The target was an HK97 gp10 family phage protein from bacteria.

Target sequence: MKTRKTPDRISEIVAEMHSITEFAEGSISSSSNSYTVKDGTRRKAKPHWKFQSLGARGERKYTNVPESLVPSVRRLIANGRRYRKLEKEYARLVTEESLAALKKTTGEG

Starting nanobody, numbered sequentially along the chain: EVQLVESGGGLVQPGGSLRLSCAASGVTFNIYGMGWFRQAPGKGREFVATHARGRYRDRTNYADSVKGRFTISRDNAGNSVYLQMNSLRAEDTAVYYCLFFAKNEEDPYDIDFYWGQGTQVTVSS

Computed backbone of the complex, before any changes:
Amino acid sequence: MKTRKTPDRISEIVAEMHSITEFAEGSISSSSNSYTVKDGTRRKAKPHWKFQSLGARGERKYTNVPESLVPSVRRLIANGRRYRKLEKEYARLVTEESLAALKKTTGEG
Amino acid sequence: EVQLVESGGGLVQPGGSLRLSCAASGVTFNIYGMGWFRQAPGKGREFVATHARGRYRDRTNYADSVKGRFTISRDNAGNSVYLQMNSLRAEDTAVYYCLFFAKNEEDPYDIDFYWGQGTQVTVSS
């Protein structure tokens, strides 16, 4: 993603954020338990995947994720990271523009 | 080469309606979306409305100042996007620009933006 002149870039960030139609803020992890079969061999159980996020009051929430959906959830998480990066850039650019506008109204020399 | 041309602007009284159109040529069909932005004299461009296609659903977004009054729509068979503007107010006076955005064919993590030249909307009694 290339940085461009501020006026057009602010509008393009807004459009890009709106084009991210599906995303998730959170993380995904897996765990598995070990077990012993009749011949004494240790094996791993099928992995259990969970998506972790924050609820409205800041509490941690966990949602089981079927293994077949893990790639889709990873994509949603990547979209969420991209959305957050755009939000930070938007805030930085609007801050710069707002401060520049204030200097013009004070007649800065 | 993609080119966007807006039309449908003009002078209208408060409470009136206008329908803006944006026609594109040279468009490679893409799952990304289109939008409308506006710029009043002496101000930066501000978001008005966007329509984006998603894998499972389309998404529309409106600026709070236009919700309930403006409707964005898209011609599935053509390369056009529309903005129906109802209950117009003096503060809607601006140059309206359409925007088309798509993934770059050489780098799918990059976004190409195409702006129209703008159409003037003036709301005055």

Every structure and binding outcome here was predicted by a model, so each is a plausible estimate and none is a measurement.

The first candidate changed the binder's threonine 50 to tyrosine and phenylalanine 113 to histidine, and the predicted verdict on binding was strongly unfavorable. In the parent, Thr50 of CDR2 lay against the target's His18 and hydrogen bonded to it, while Phe113 of CDR3 rested on the target's Glu12. The candidate could not be placed reliably. A bulky tyrosine may have crowded His18, but the paired edits could not be judged separately.

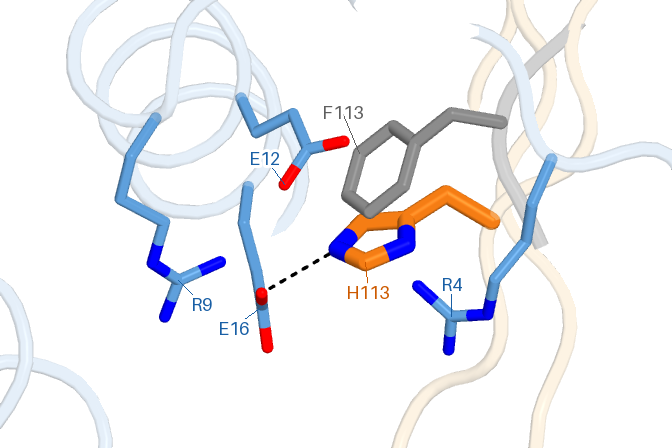
Phenylalanine 113 to histidine near the target's Arg4, Arg9, Glu12 and Glu16, with the old side chain gray, the new one orange and target residues blue. These views use one predicted model apiece and draw its polar contacts as dashes; the text counts only contacts that most of the models share.

Per the model, changing arginine 53 to tyrosine in CDR2 probably lowered affinity. The arginine had only grazed the target's Thr21, yet without it the binder's position became uncertain. So faint a contact did not explain the loss.

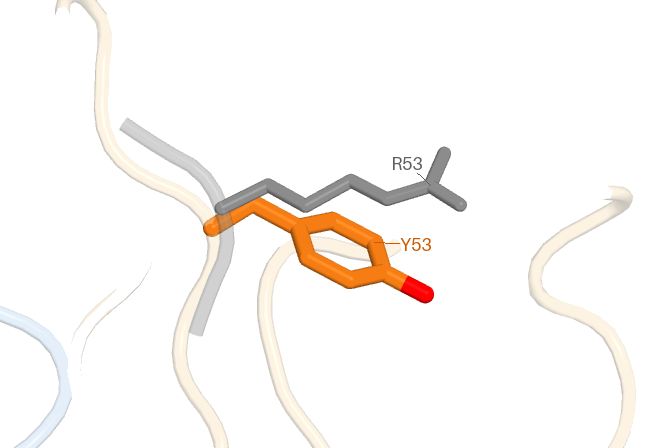
Arginine 53 to tyrosine, with no target residue near enough to draw.

The predicted effect of aspartate 110 to tyrosine, judged against the parent, was neutral. This CDR3 aspartate had brushed Met1 and Lys2 at the start of the target chain, and the tyrosine found no lasting partner. The position seemed to contribute little, and the parent was retained.

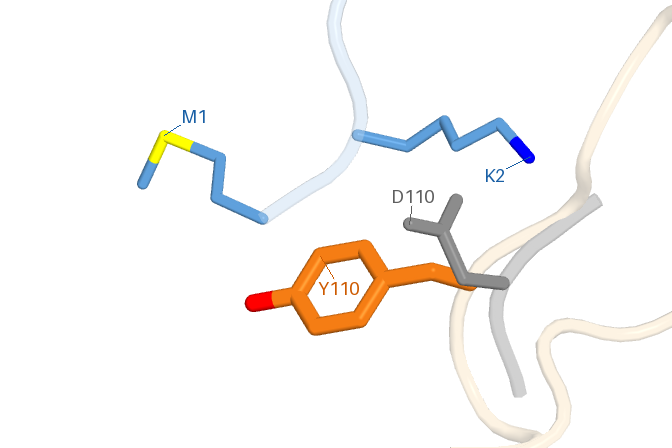
Aspartate 110 to tyrosine beside the target's Met1 and Lys2.

Carrying threonine 50 to proline and isoleucine 111 to histidine, the nanobody was probably a much weaker binder than the parent. No dependable arrangement emerged. Ile111 of CDR3 had only skimmed the target's Glu16 and Arg82, whereas Thr50 had hydrogen bonded to the target's His18. Proline lacks a hydroxyl and can distort a strand, making it the likelier culprit, though it was not tested alone.

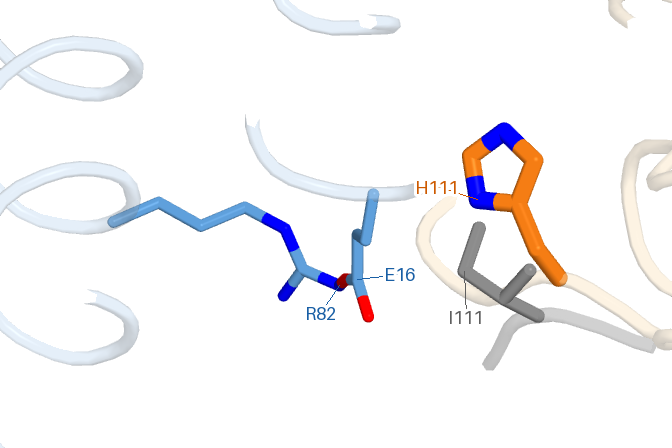
Isoleucine 111 to histidine, overlaid on the parent's pose near the target's Glu16 and Arg82.

For glycine 33 to leucine in CDR1, the predicted verdict was favorable. Glycine had offered the target nothing, while leucine reached its helix at Ala15, His18 and Ser19, presumably filling a gap with nonpolar surface. The binder's Arg55 also settled against the target's Arg75, although its Thr50 and Ala52 stopped pressing on the target's His18 and Ser19, respectively. This candidate became the parent.

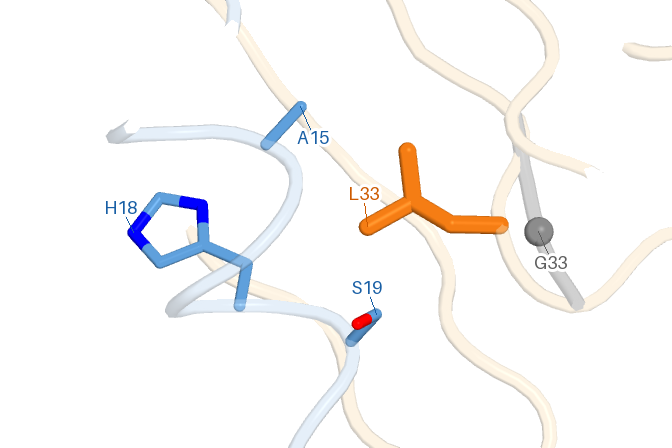
Glycine 33 to leucine against the target's Ala15, His18 and Ser19.

Changing leucine 33 to isoleucine together with leucine 99 to phenylalanine probably reduced affinity sharply, according to the model. The complex was left poorly defined. Isoleucine branches closer to the backbone than leucine and may have fitted badly against the target's Ala15, His18 and Ser19. Alternatively, a ring at CDR3 position 99, where leucine had just reached Ala15, may have been too large.

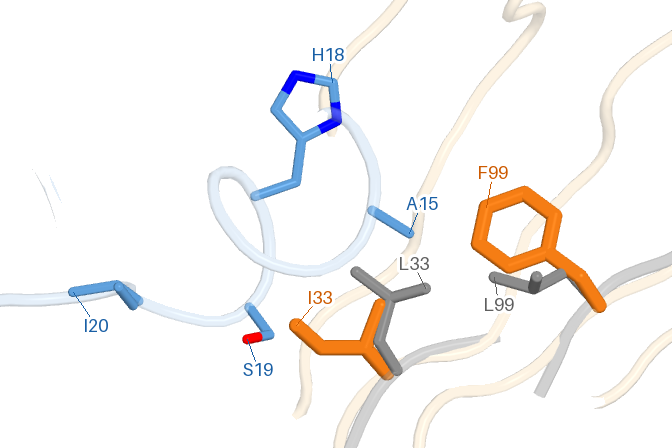
Leucine 33 to isoleucine and leucine 99 to phenylalanine, overlaid on the parent's pose by the target's Ala15, His18, Ser19 and Ile20.

The computed effect of tyrosine 56 to leucine with arginine 57 to phenylalanine was an improvement on the parent. In CDR2, Tyr56 had leaned on the target's Glu22, and Arg57 had been unengaged. Afterward, both new residues lay against Glu22, with backbone hydrogen bonds from Leu56 to Glu22 and from Phe57 to the target's Thr21. Nonpolar side chains can cover the carbon stem of a glutamate, and these may have helped seat the two loops together. Neither edit could take sole credit, and both passed into the new parent.

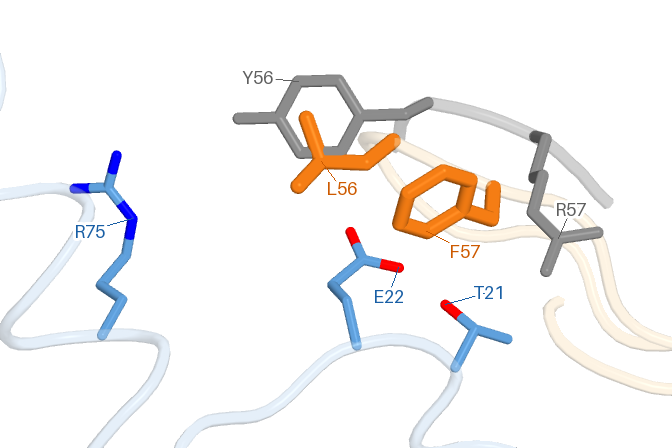
Tyrosine 56 to leucine and arginine 57 to phenylalanine near the target's Thr21, Glu22 and Arg75.

With isoleucine 111 to valine, the nanobody was predicted to bind about as well as the parent. Isoleucine had glanced off the target's Arg4, Glu16 and Arg82, and the shorter valine was similarly marginal by Lys2 and Glu16. Backbone hydrogen bonds appeared from the binder's Arg45 to the target's Ser11 and from its Phe57 to the target's Glu22, but brought no evident benefit. The edit was set aside.

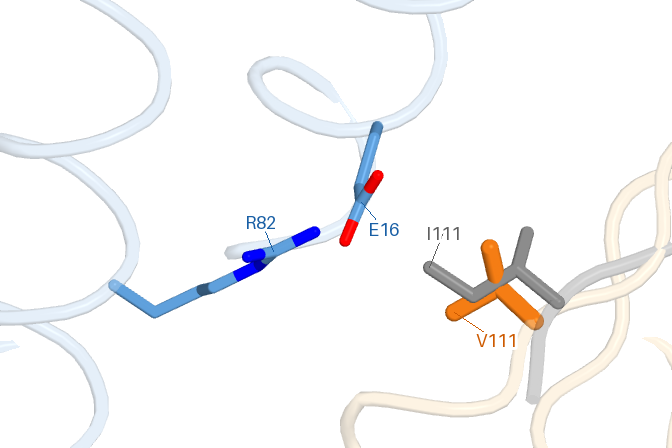
Isoleucine 111 to valine near the target's Glu16 and Arg82.

Turning to tyrosine 32 to isoleucine in CDR1, the modelled verdict was strongly unfavorable. Tyr32 had made no consistent contact with the target, so its contacts could not explain why the binder's placement became unreliable. Its ring may have supported the loop that presented the neighboring Leu33.

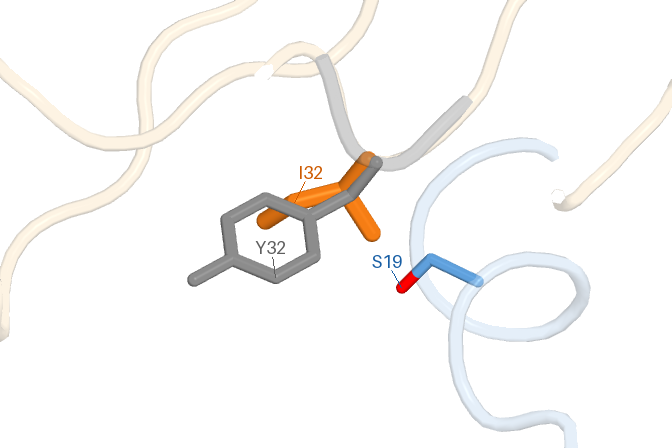
Tyrosine 32 to isoleucine, overlaid on the parent's pose near the target's Ser19.

Per the model, isoleucine 111 to arginine with phenylalanine 113 to asparagine probably left affinity unchanged. Asn113 replaced the ring's contact with the target's Glu12 by a hydrogen bond, and added a backbone bond to the target's Arg4. Arg111, however, brought positive charge close to the target's Arg82. The binder's Tyr32 and Ala52 also met the target's Ser19 as Phe101 left it. Gains and costs may have cancelled, and the parent stayed.

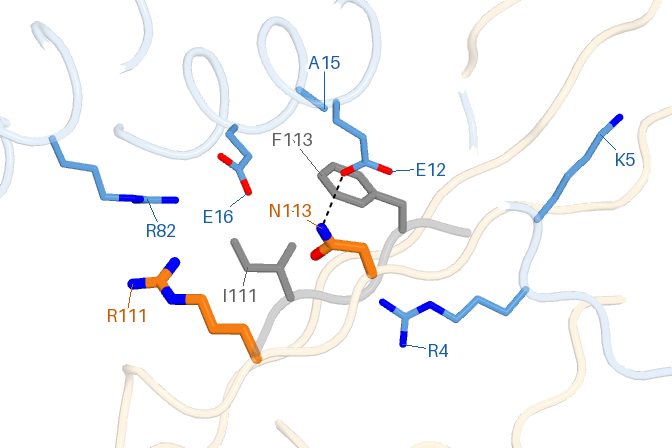
Isoleucine 111 to arginine and phenylalanine 113 to asparagine among the target's Arg4, Glu12, Glu16 and Arg82.

The expected effect of arginine 55 to tyrosine with arginine 59 to glutamate was a large reduction in binding. In the parent's CDR2, Arg55 made a backbone hydrogen bond to the target's Glu22, while Arg59 lay along the target's Thr21 and hydrogen bonded to its backbone. The candidate had no trustworthy placement. Glutamate cannot donate a hydrogen bond as arginine does, which might have outweighed any relief from removing Arg55's charge beside the target's Arg75.

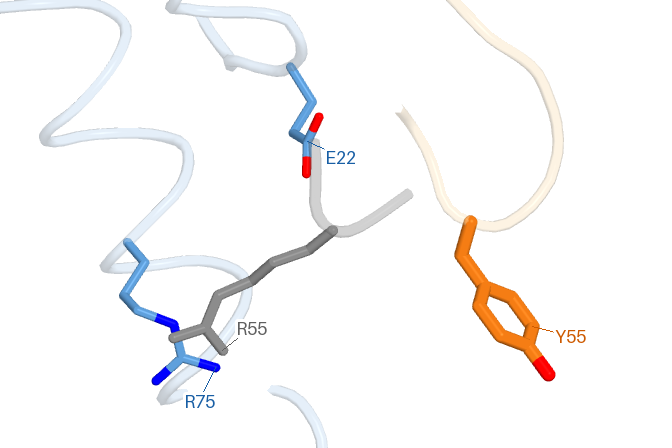
Arginine 55 to tyrosine, overlaid on the parent's pose by the target's Glu22 and Arg75.

Carrying leucine 56 to aspartate and isoleucine 111 to valine, the candidate was predicted to be a weaker binder than the parent. Asp56 lost leucine's hold on the target's Glu22. The binder's Arg55 and Phe57 also let go of Glu22, and Phe57 lost its bond to the target's Thr21. Val111 merely brushed the target's Glu16 and had been neutral alone, which pointed to the aspartate, plausibly repelled by the similarly charged Glu22.

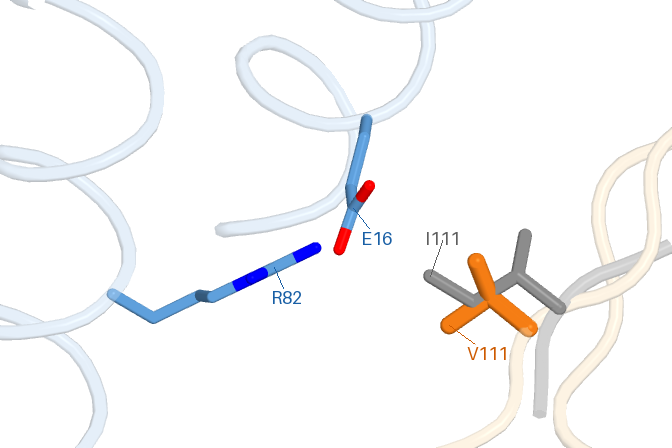
Isoleucine 111 to valine beside the target's Glu16 and Arg82.

For arginine 59 to serine with tyrosine 109 to arginine, the predicted verdict was heavily unfavorable. The model could not settle on a binding position. Serine was probably too short to reproduce Arg59's contact and hydrogen bond with the target's Thr21. Tyr109 of CDR3 had not engaged the target, but a positive charge there might also have done harm.

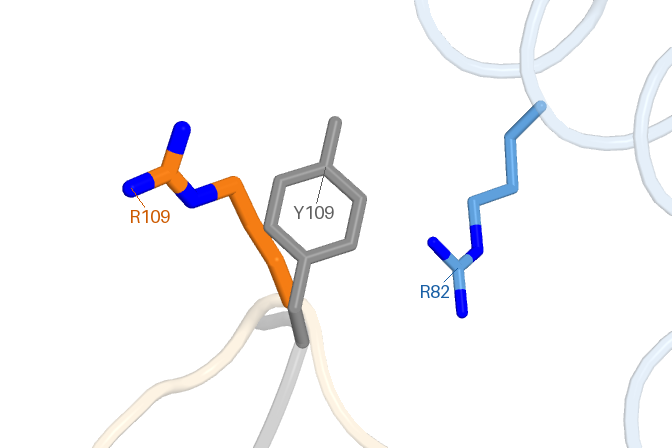
Tyrosine 109 to arginine, overlaid on the parent's pose near the target's Arg82.

According to the model, arginine 55 to tryptophan with phenylalanine 113 to lysine probably did not alter affinity. The binder shifted, and Trp55 spread across the target's Glu22, Ser72, Arg75 and Leu76, keeping the backbone bond to Glu22. Lys113 formed salt bridges with the target's Glu12 and Glu16 but approached its positive Arg9. Meanwhile, the binder's Phe57 traded its hydrogen bond to the target's Thr21 for simple contact. The broader interface brought no predicted advantage, and neither edit was kept.

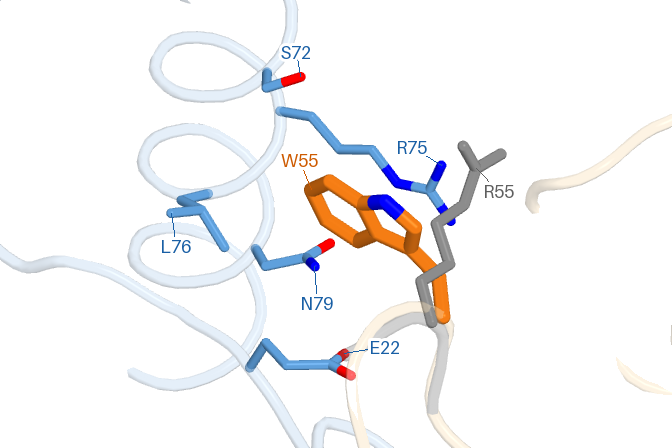
Arginine 55 to tryptophan among the target's Glu22, Ser72, Arg75, Leu76 and Asn79.

Judged against the parent, the computed effect of phenylalanine 57 to proline was a large reduction in binding. Phe57 had covered the target's Glu22 and made a backbone hydrogen bond to its Thr21, whereas proline held on to neither. Proline lacks an amide hydrogen and restricts the backbone, so it probably disturbed the shape of CDR2 as well as removing the ring.

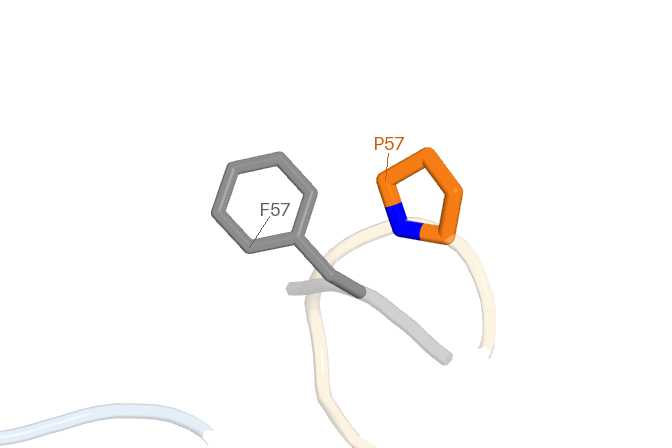
Phenylalanine 57 to proline, with the old binder overlaid on the new pose and no target residue near enough to draw.

Bearing leucine 33 to isoleucine and glycine 54 to aspartate, the nanobody was expected to bind far more weakly than the parent. Its position on the target was uncertain. Isoleucine again came under suspicion for fitting the target's helix poorly, though again it had company. Gly54 of CDR2 had skirted the target's Thr21 and Glu22, where an aspartate could have added both crowding and charge repulsion.

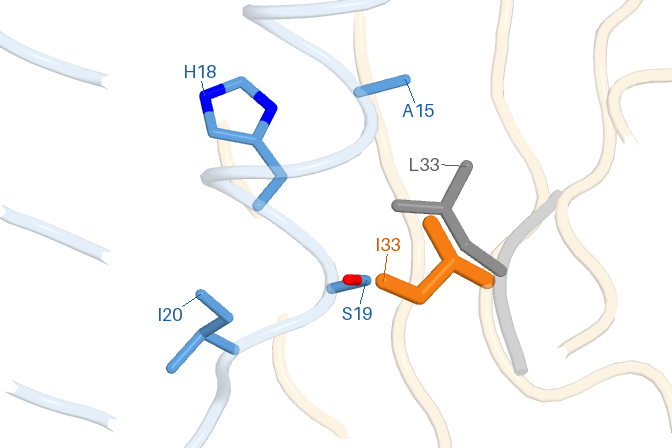
Leucine 33 to isoleucine, overlaid on the parent's pose by the target's Ala15, His18, Ser19 and Ile20.

Looking at lysine 103 to asparagine with tyrosine 109 to aspartate, the predicted verdict was neutral. Neither CDR3 position engaged the target consistently before or after, which probably explained the tolerance. The backbone bond from the binder's Arg45 to the target's Ser11 reappeared, again without evident benefit, and the parent was retained.

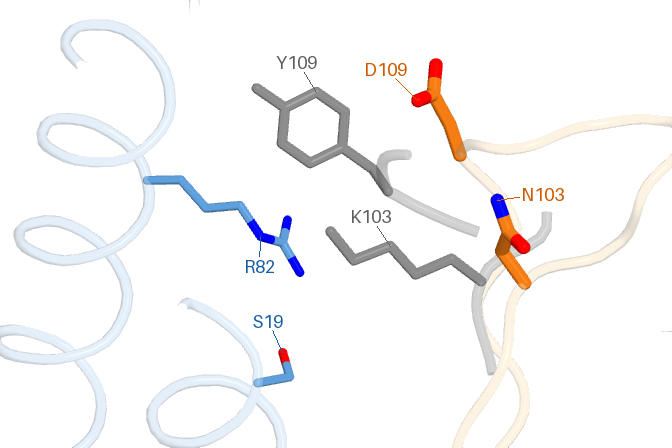
Lysine 103 to asparagine and tyrosine 109 to aspartate, with the target's Ser19 and Arg82.

Per the model, phenylalanine 101 to isoleucine with isoleucine 111 to valine probably boosted affinity. In CDR3, Phe101 had rested on the target's Glu16 and Ser19, whereas Ile101 sat against its Ala15. Val111 and the binder's Phe113 now both lay against Glu16, suggesting that removing the ring let the loop settle closer. The backbone bonds from the binder's Arg45 and Phe57 seen with valine alone also returned. Because valine alone had been neutral, the gain probably required Ile101, by itself or in combination. Both edits were kept.

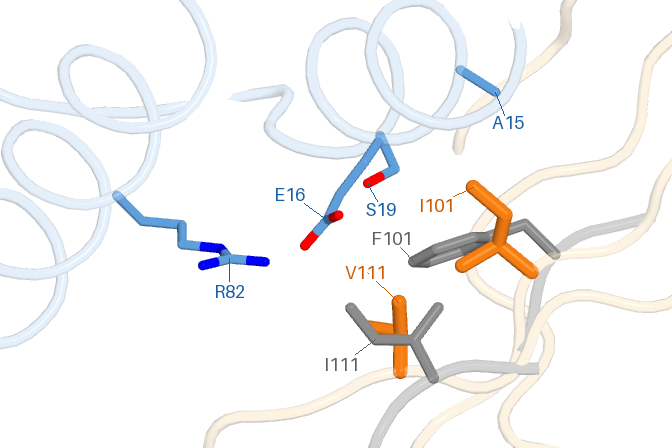
Phenylalanine 101 to isoleucine and isoleucine 111 to valine near the target's Ala15, Glu16, Ser19 and Arg82.

That candidate was the best overall, combining Leu33, Leu56, Phe57, Ile101 and Val111. It was predicted to bind far better than the starting nanobody, with moderate confidence in the modelled interface.

Final sequence: EVQLVESGGGLVQPGGSLRLSCAASGVTFNIYLMGWFRQAPGKGREFVATHARGRLFDRTNYADSVKGRFTISRDNAGNSVYLQMNSLRAEDTAVYYCLFIAKNEEDPYDVDFYWGQGTQVTVSS

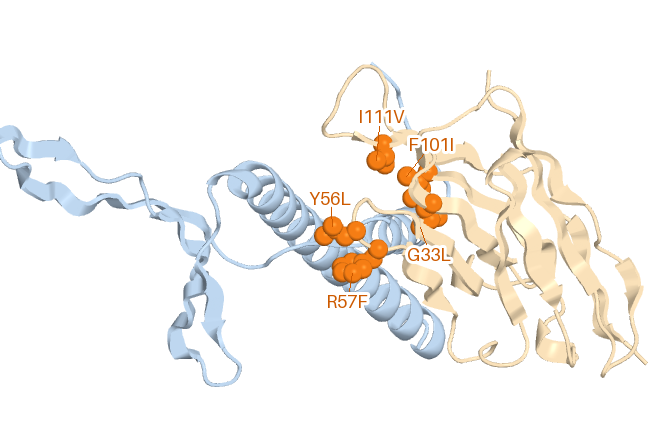
The whole final complex, with the target pale blue, the binder pale orange and side chains that differ from the start as orange spheres.

The predictions favored a binder that covered the target's helix from Ser11 to Ser19 with well-fitted nonpolar side chains. Leucine at binder position 33 spanned Ala15, His18 and Ser19, and isoleucine at 101 met Ala15, while Val111 and Phe113 lay over Glu16. The framework residues Phe37, Phe47, Asn61 and Trp115 also lined this helix, though they were never varied. At the target's Thr21 and Glu22, the predictions favored leucine and phenylalanine at binder positions 56 and 57, with a CDR2 backbone free to hydrogen bond.

The binder's Thr50, bonded to the target's His18, and its Arg59, bonded to the target's Thr21, appeared worth preserving, although each was replaced only alongside another edit. So did its Tyr32 and Arg53, despite little direct contact. The model disfavored proline at binder position 57, acidic side chains near the target's Glu22 and, less certainly, isoleucine at binder position 33. Binder positions 103, 109, 110 and 113 tolerated some substitutions, but extra hydrogen bonds or salt bridges at 113, accompanied by like charges nearby, brought no predicted gain.